The starting design is a helical minibinder of 94 residues that rests against its target, an SMI1-KNR4 cell-wall protein from Pseudonocardiaceae, through helices 1, 3 and 4. Every structure and binding outcome here comes from computation, not from experiment.

Target sequence: MPDTVDDVVEHLVSLGLAAREDLVPCSATEIEEIRAVQRVPALPGQYVDFLRTMGRSAGRFLRGSDFFYPQLVELVEEARDLLAENDVAHLMLPGSVVVGLHQGYQVYWMEPGEPSGRVHWYDEGEESVTRSWPSLVDFLVAQADEQKRVIDTYRL

Starting design: MRREMRRLLRESVRLMTRLSSRYEEVAEKATEFVSEVTGEPEEEIEERIERMYREVGGMKPLFEIVGQAAMDNFEEEPEKVVEALRRFIEELER

Computed backbone of the complex, before any changes:
Amino acid sequence: MPDTVDDVVEHLVSLGLAAREDLVPCSATEIEEIRAVQRVPALPGQYVDFLRTMGRSAGRFLRGSDFFYPQLVELVEEARDLLAENDVAHLMLPGSVVVGLHQGYQVYWMEPGEPSGRVHWYDEGEESVTRSWPSLVDFLVAQADEQKRVIDTYRL
Amino acid sequence: MRREMRRLLRESVRLMTRLSSRYEEVAEKATEFVSEVTGEPEEEIEERIERMYREVGGMKPLFEIVGQAAMDNFEEEPEKVVEALRRFIEELER
């Protein structure tokens, strides 16, 4: 039922993955830098909302991955190069926005669309997209639920 | 140096994947790497690997534990992490 970034925040808090004060936003200047590096005329609204809310950090959420400014700025070209090196550049539609990279071998990107395009996950070495979600919010909720499950399983 | 760390992590995942038939040997080297970087006792690392393996299976637990150790320690000791990754790759290539 979450359909906004504010709903994602409520979910993160309820799972104990972040307190509201742990959420560090990007500034408008940092968001513009991200847009420019992505080479798109505009970022999807849900991605702007994500960046405005937790674009620099989000407590425990997504820690250990590169989803946050400033590391994200370096990742965009690196992620696109990874797909090209694996002969799967065609998986990423023109106008897509790279949203994250997990430890150099998993790429996450979002298709064009408003308020969000579809989000894709690619594991290096595969011939096709590993998994997809209808929107950034759906993706973020799924990652939060998985992270909570992992924490509970290992008693972390 | 952060891009170099990511490049080495990517290379290590490719290598560990190619060596999946030798899982026990790869897990031992991954444990040694993680212990070197984090300072944790190897038995604690082995227990964590085993728990993750039961959950997920395959080589992915090793990718995750190696990557987490590197990412968590890079900001404080970047040269140490990068050098440890190079040694890890070299040991896997033998």
């Amino acid at each position: 039922m979450p359909d906004t970034v504010d709903d994602v925040v409520e979910h993160l808090v309820s799972l104990g993955l972040a307190a509201r004060e742990d959420l560090v936003p990007c500034s408008a200047t940092e968001i513009e830098e991200i847009r420019a590096v992505q080479r798109v005329p505009a970022l999807p609204g849900q991605y702007v909302d994500f960046l405005r809310t937790m674009g620099r950090s989000a407590g425990r959420f997504l820690r250990g991955s590169d989803f946050f400014y400033p590391q994200l700025v370096e990742l965009v070209e690196e992620a696109r190069d990874l797909l090209a090196e694996n002969d799967v550049a065609h998986l990423m539609l023109p106008g897509s926005v790279v949203v994250g990279l997990h430890q150099g071998y998993q790429v996450y990107w979002m298709e064009p669309g408003e308020p969000s395009g579809r989000v894709h996950w690619y594991d290096e070495g595969e011939e096709s997209v590993t998994r997809s979600w209808p929107s950034l919010v759906d993706f973020l909720v799924a990652q939060a639920d998985e992270q909570k499950r992992v924490i509970d399983t290992y008693r972390l | 140096m952060r891009r170099e760390m990511r490049r080495l992590l990517r290379e290590s995942v490719r290598l560990m994947t190619r060596l999946s038939s030798r899982y026990e040997e790869v897990a031992e080297k991954a444990t040694e790497f993680v212990s070197e970087v984090t300072g944790e006792p190897e038995e604690e690392i082995e227990e964590r690997i085993e728990r993750m393996y039961r959950e997920v299976g395959g080589m992915k637990p090793l990718f995750e534990i190696v990557g987490q150790a590197a990412m968590d320690n890079f900001e404080e000791e970047p040269e140490k992490v990068v050098e440890a990754l190079r040694r890890f790759i070299e040991e896997l290539e033998r």

On binder helix 1, Arg2, Arg6, Arg10 and Arg14 form salt bridges with an acidic face of the target. Helix 3 lies beside target Arg149 and Tyr154, while helix 4 reaches target Gly64, His102, Tyr105 and Asp123. Each step makes substitutions in the running best, which at first is the starting design.

## Step 1: Positions 3 and 6

What happens when binder helix 1 takes Arg3Lys and Arg6Met?

Result: Predicted affinity falls, and the starting design stays. Binder Arg3 only grazes target Glu74 and Glu78, whereas Arg6 forms salt bridges with both. Lysine keeps a positive charge and methionine does not, which makes position 6 the likelier cause. The variant cannot be placed reliably on the target, so its own contacts are unknown.

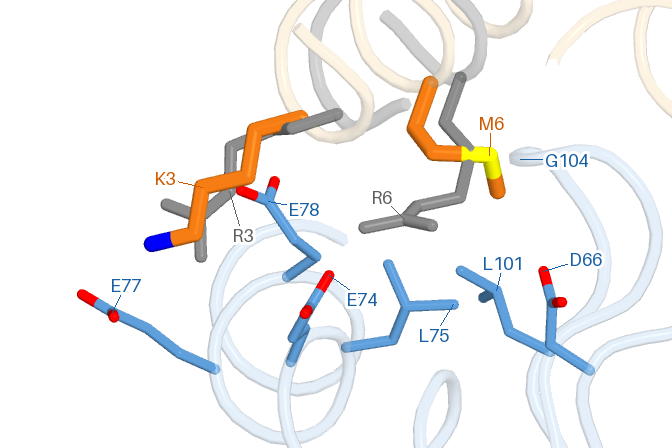
Arg6Met and Arg3Lys, with old side chains in gray, new ones in orange and target residues, including Asp66, Glu74 and Glu78, in blue. Each close-up shows one of several predicted models, with close polar atoms joined by dashes; the discussion ignores those that don't recur across predictions.

## Step 2: Positions 51 and 64

How does the binder fare with Arg51Gln in helix 3 and Glu64Asp in helix 4?

Result: The pair is predicted to be strongly deleterious and is dropped. In the running best, binder Arg51 rests against target Tyr154, and binder Glu64 hydrogen-bonds to target His102 and Tyr105. Aspartate keeps the charge but is one carbon shorter, so it may not reach those partners. No dependable complex emerges to confirm this.

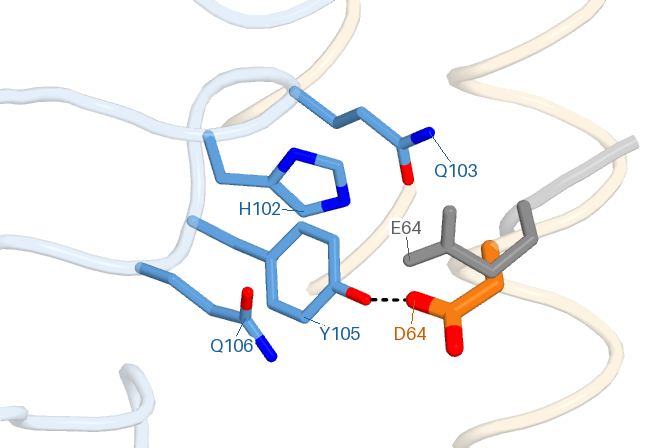
Glu64Asp beside target His102, Gln103 and Tyr105.

## Step 3: Positions 6 and 14

What if Arg6Met is paired with Arg14Tyr, also in helix 1?

Result: Predicted affinity falls sharply, and neither substitution is kept. The binder gives up the charges that link Arg6 to target Glu74 and Glu78, and Arg14 to target Glu85 and Glu124, and its placement becomes uncertain. The fall is larger than in step 1, which fits the idea that this acidic surface favors positive charge along the whole helix.

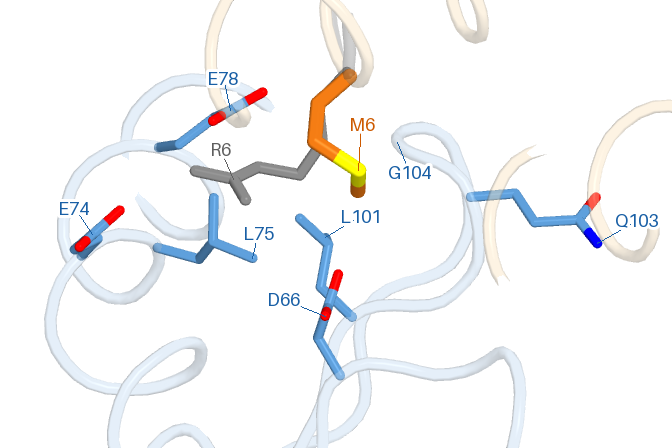
Arg6Met near target Asp66, Glu74 and Glu78.

## Step 4: Positions 9, 13 and 68

What comes of adding aromatic rings through Leu9Tyr and Val13Phe in helix 1 and Gln68Tyr in helix 4?

Result: A large fall in predicted affinity leaves the running best unchanged. Binder Leu9 sits against target Gln103 and binder Val13 against target Tyr105, while binder Gln68 brushes target Gly64 and Gln103. Bulkier side chains may crowd this area, but the variant has no trustworthy pose, and no single substitution can be blamed.

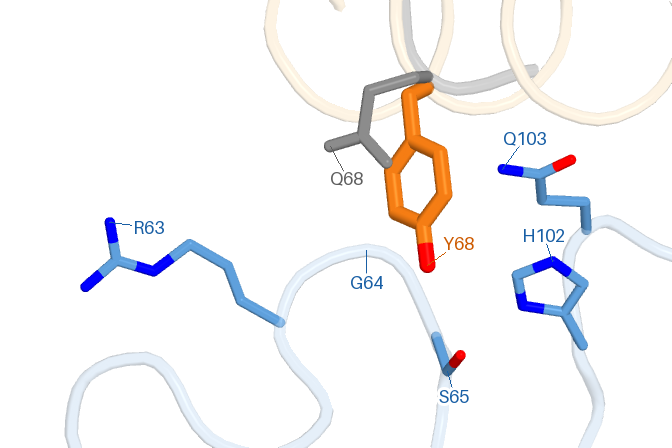
Gln68Tyr, with the variant laid onto the earlier design's pose, near target Gly64, Ser65 and Gln103.

## Step 5: Positions 3 and 64

Where do Arg3Tyr in helix 1 and Glu64Thr in helix 4 lead?

Result: They are predicted to be highly deleterious and are set aside. Binder Arg3 has little direct contact, though its charge lies near target Glu74 and Glu78. Threonine is short, neutral and poorly suited to helices, so it probably cannot replace the hydrogen bonds from binder Glu64 to target His102 and Tyr105. How the variant would sit is unresolved.

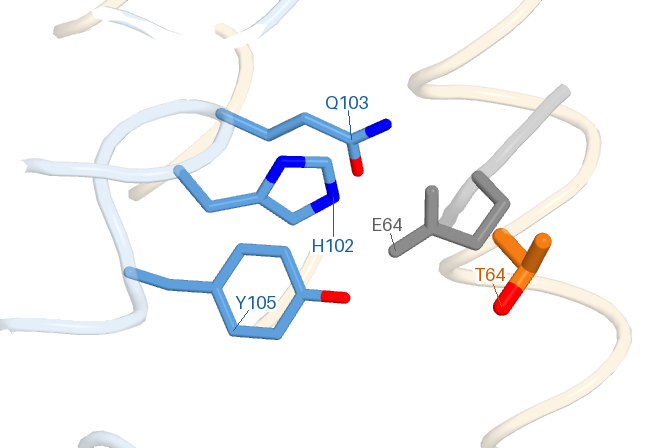
Glu64Thr with target His102, Gln103 and Tyr105.

## Step 6: Positions 52 and 67

What is the effect of Met52Leu in helix 3 with Gly67His in helix 4?

Result: Predicted affinity falls steeply, so the starting design remains. Binder Met52 lies against target Tyr154, and binder Gly67 just reaches target Gln103. Glycine has no side chain, and a histidine ring may not fit so close to the target loop. Branched leucine could also meet the tyrosine less well, and without a reliable pose both explanations stay open.

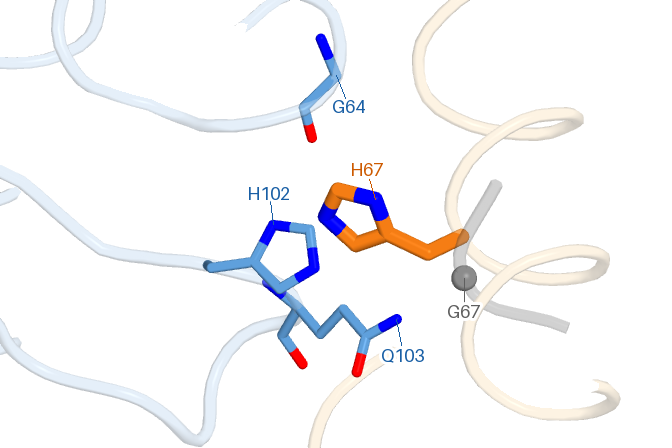
Gly67His near target Gly64, His102 and Gln103.

## Step 7: Positions 6 and 63

How do Arg6Glu in helix 1 and Phe63Ile in helix 4 change the prediction?

Result: This combination is predicted to be severely deleterious and is discarded. Binder position 6 turns negative where it had paired with target Glu74 and Glu78, which should replace attraction with repulsion. Binder position 63 also loses the ring that leans on target Tyr105. Either could contribute, and the variant finds no convincing position on the target.

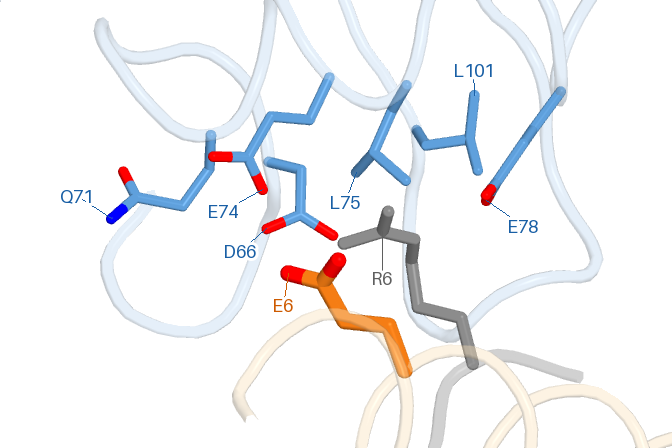
Arg6Glu among target Asp66, Glu74 and Glu78.

## Step 8: Positions 60 and 64

What follows from Lys60His and Glu64Asn, both in helix 4?

Result: Predicted affinity falls a long way, and the pair is not carried forward. Histidine is mostly uncharged and unlikely to maintain the salt bridge from binder Lys60 to target Asp123. Asparagine can hydrogen-bond but lacks the reach and charge that binder Glu64 offers target His102 and Tyr105. The modelled complex is too uncertain to show which matters.

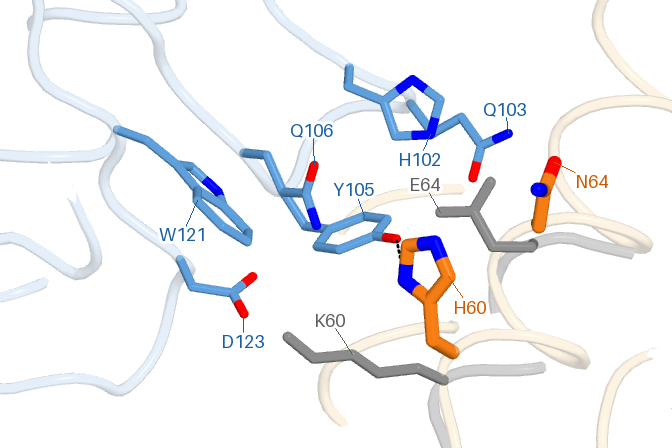
Glu64Asn and Lys60His with target His102, Tyr105 and Asp123.

## Step 9: Positions 14 and 64

What about leucines in helices 1 and 4, through Arg14Leu and Glu64Leu?

Result: The substitutions are predicted to be strongly deleterious, and the running best stands. Leucine can supply neither the salt bridges from binder Arg14 to target Glu85 and Glu124 nor the hydrogen bonds from binder Glu64 to target His102 and Tyr105. Hydrophobic surface seems a poor exchange for these polar contacts, although there is no credible pose to inspect.

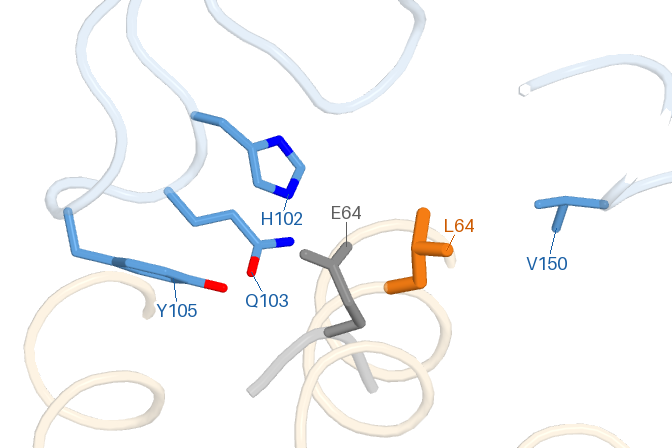
Glu64Leu near target His102, Tyr105 and Val150.

## Step 10: Positions 52 and 55

How does the design respond to Met52Phe and Glu55Asp in helix 3?

Result: The pair is predicted to be neutral and is not adopted. Binder Phe52 lies against target Tyr154 as methionine did. Binder Asp55 hydrogen-bonds to and nestles against that tyrosine but lacks the glutamate's salt bridge to target Arg149. Elsewhere, binder Arg51 leaves target Tyr154, and binder Arg3 gains a salt bridge to target Glu74. Gains and losses appear to cancel.

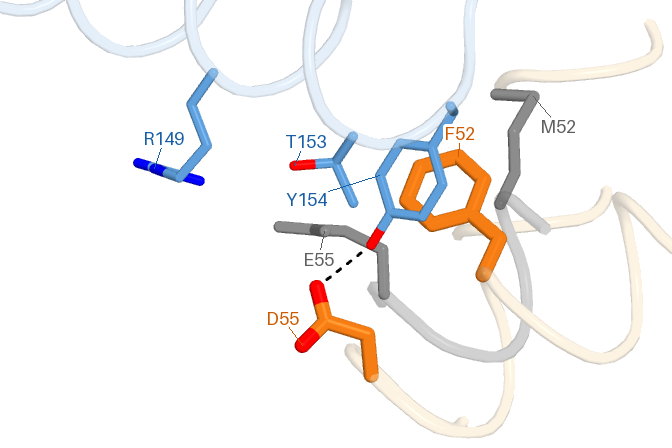
Glu55Asp and Met52Phe beside target Arg149, Thr153 and Tyr154.

## Step 11: Positions 51 and 55

What if Glu55Asp comes instead with Arg51Leu, one turn away in helix 3?

Result: Predicted affinity rises, and this variant becomes the running best. Binder Leu51 keeps the contact with target Tyr154. Binder Asp55 again adds a hydrogen bond and close packing with that tyrosine, this time while retaining the salt bridge to target Arg149. Leucine may suit a patch bordered by target arginines because it covers the ring without adding positive charge, though the gain belongs to the pair.

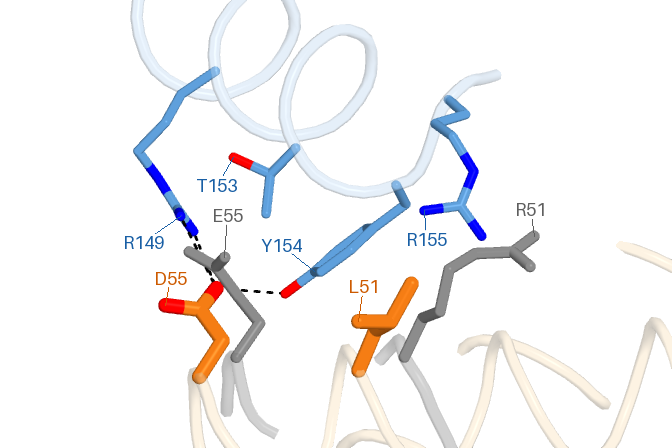
Glu55Asp and Arg51Leu with target Arg149, Tyr154 and Arg155.

## Step 12: Glutamates at 51 and 55

What do Leu51Glu and Asp55Glu do at the same helix 3 positions?

Result: They are predicted to be deleterious, so binder Leu51 and Asp55 stay. Binder Glu51 forms a salt bridge with target Arg155, and binder Glu55 keeps the one with target Arg149, but both positions lose their hold on target Tyr154. Close contact with the tyrosine seems to be worth more here than an added charge pair.

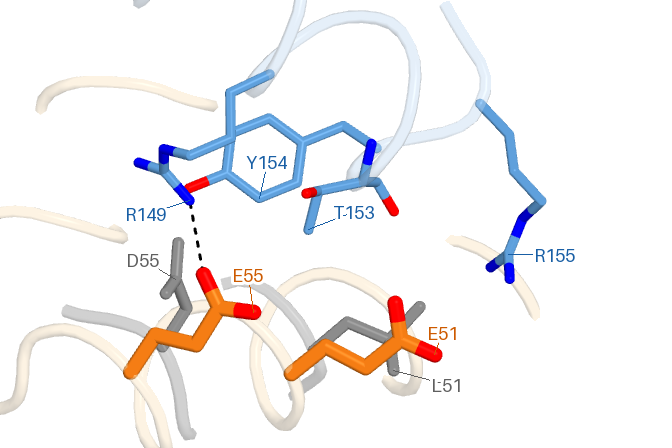
Asp55Glu and Leu51Glu near target Arg149, Tyr154 and Arg155.

## Step 13: Positions 16, 59 and 65

How does the binder fare with Met16Arg in helix 1 plus Met59Leu and Ile65Phe in helix 4?

Result: The set is predicted to be beneficial and joins the running best. None of the old residues touches the target consistently, and of the new ones only Phe65 grazes it, at target Leu156. Binder Leu51 gains contact with target Arg155, and binder Asp55 with target Thr153. The benefit may be indirect, through a small shift in how helix 3 sits, and cannot be assigned to one substitution.

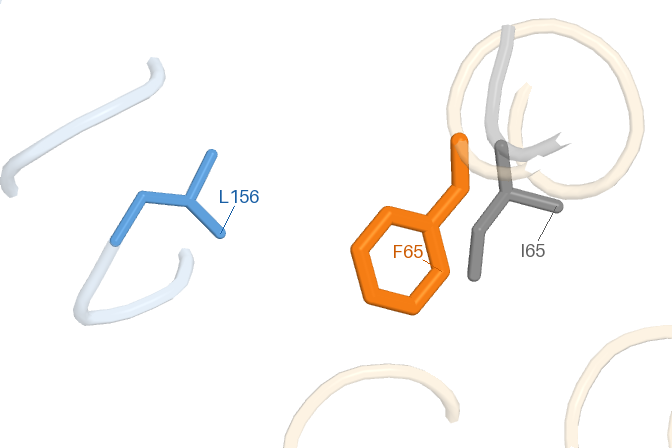
Ile65Phe beside target Leu156.

## Step 14: Positions 60 and 62

What happens with Lys60Ala and Leu62Pro in helix 4?

Result: Predicted affinity rises, and both are carried forward. Neither new residue holds a contact with the target, and the salt bridge from binder position 60 to target Asp123 disappears. Binder Asp55 also parts from target Arg149 and Thr153, and binder Leu51 from target Arg155.

In exchange, binder Gln68 settles against target Leu156, and binder Arg48 against target Arg155 despite their like charges. Proline often bends a helix and might adjust the fit, but the contacts do not clearly explain the gain.

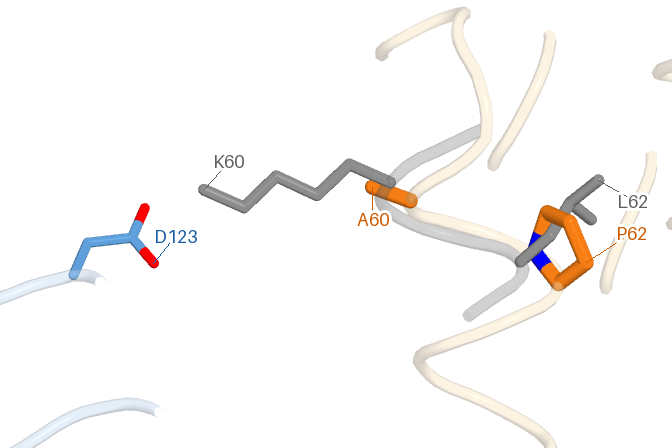
Lys60Ala and Leu62Pro with target Asp123.

## Step 15: Positions 5 and 20

What is the outcome of Met5Ala and Ser20Glu in helix 1?

Result: Predicted affinity falls sharply, and the running best is retained. Neither position has a lasting contact with the target before or after, and the only loss seen is between binder Met71 and target Ser65. That hardly explains so large a fall, and an effect on the binder's own helix packing is only a possibility.

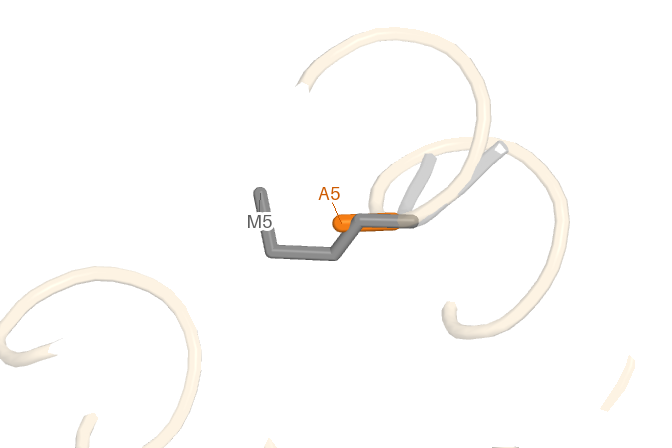
Met5Ala, with no target residue close enough to be drawn.

## What does this target want from a binder?

The best design overall comes from step 14, with predicted affinity far above the start. It carries Met16Arg, Arg51Leu, Glu55Asp, Met59Leu, Lys60Ala, Leu62Pro and Ile65Phe.

Final design: MRREMRRLLRESVRLRTRLSSRYEEVAEKATEFVSEVTGEPEEEIEERIELMYRDVGGLAPPFEFVGQAAMDNFEEEPEKVVEALRRFIEELER

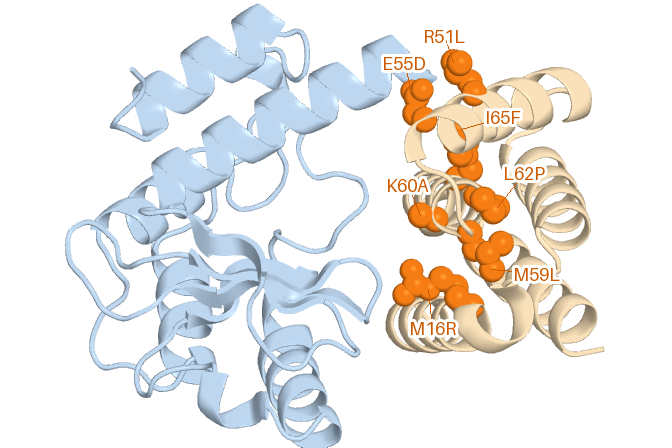
The whole final complex, with the target in pale blue, the binder in pale orange and side chains that differ from the start as orange spheres.

The predictions favor a row of arginines facing the target's acidic surface. In the final design, binder Arg2 pairs with target Asp66, Arg6 with target Asp66, Glu74 and Glu78, Arg10 with target Glu85 and Glu124, and Arg14 with target Glu124. Between them, the modest hydrophobic side chains of binder Leu9 and Val13 meet target Gln103 and Tyr105.

Around target Tyr154, they favor hydrophobic packing from binder Leu51 and Met52, with a short hydrogen-bonding aspartate at 55. Binder Arg48 extends this patch to target Arg155, and binder Phe65 and Gln68 to target Leu156, while binder Met71 covers target Gly64, Ser65 and Gln103. Binder Glu64 seems best kept: every variant replacing it fares far worse, although each carries another substitution and Glu64 is not among the final design's main contacts.

The predictions argue against removing or reversing the positive charges on helix 1, adding bulk near target Gln103, or trading contact with target Tyr154 for a salt bridge. The salt bridges to target Asp123 and Arg149 appear dispensable, while binder positions with no direct contact, such as 5 and 20, cannot be assumed free to change. Because the substitutions come in groups, each lesson about a single position remains an inference.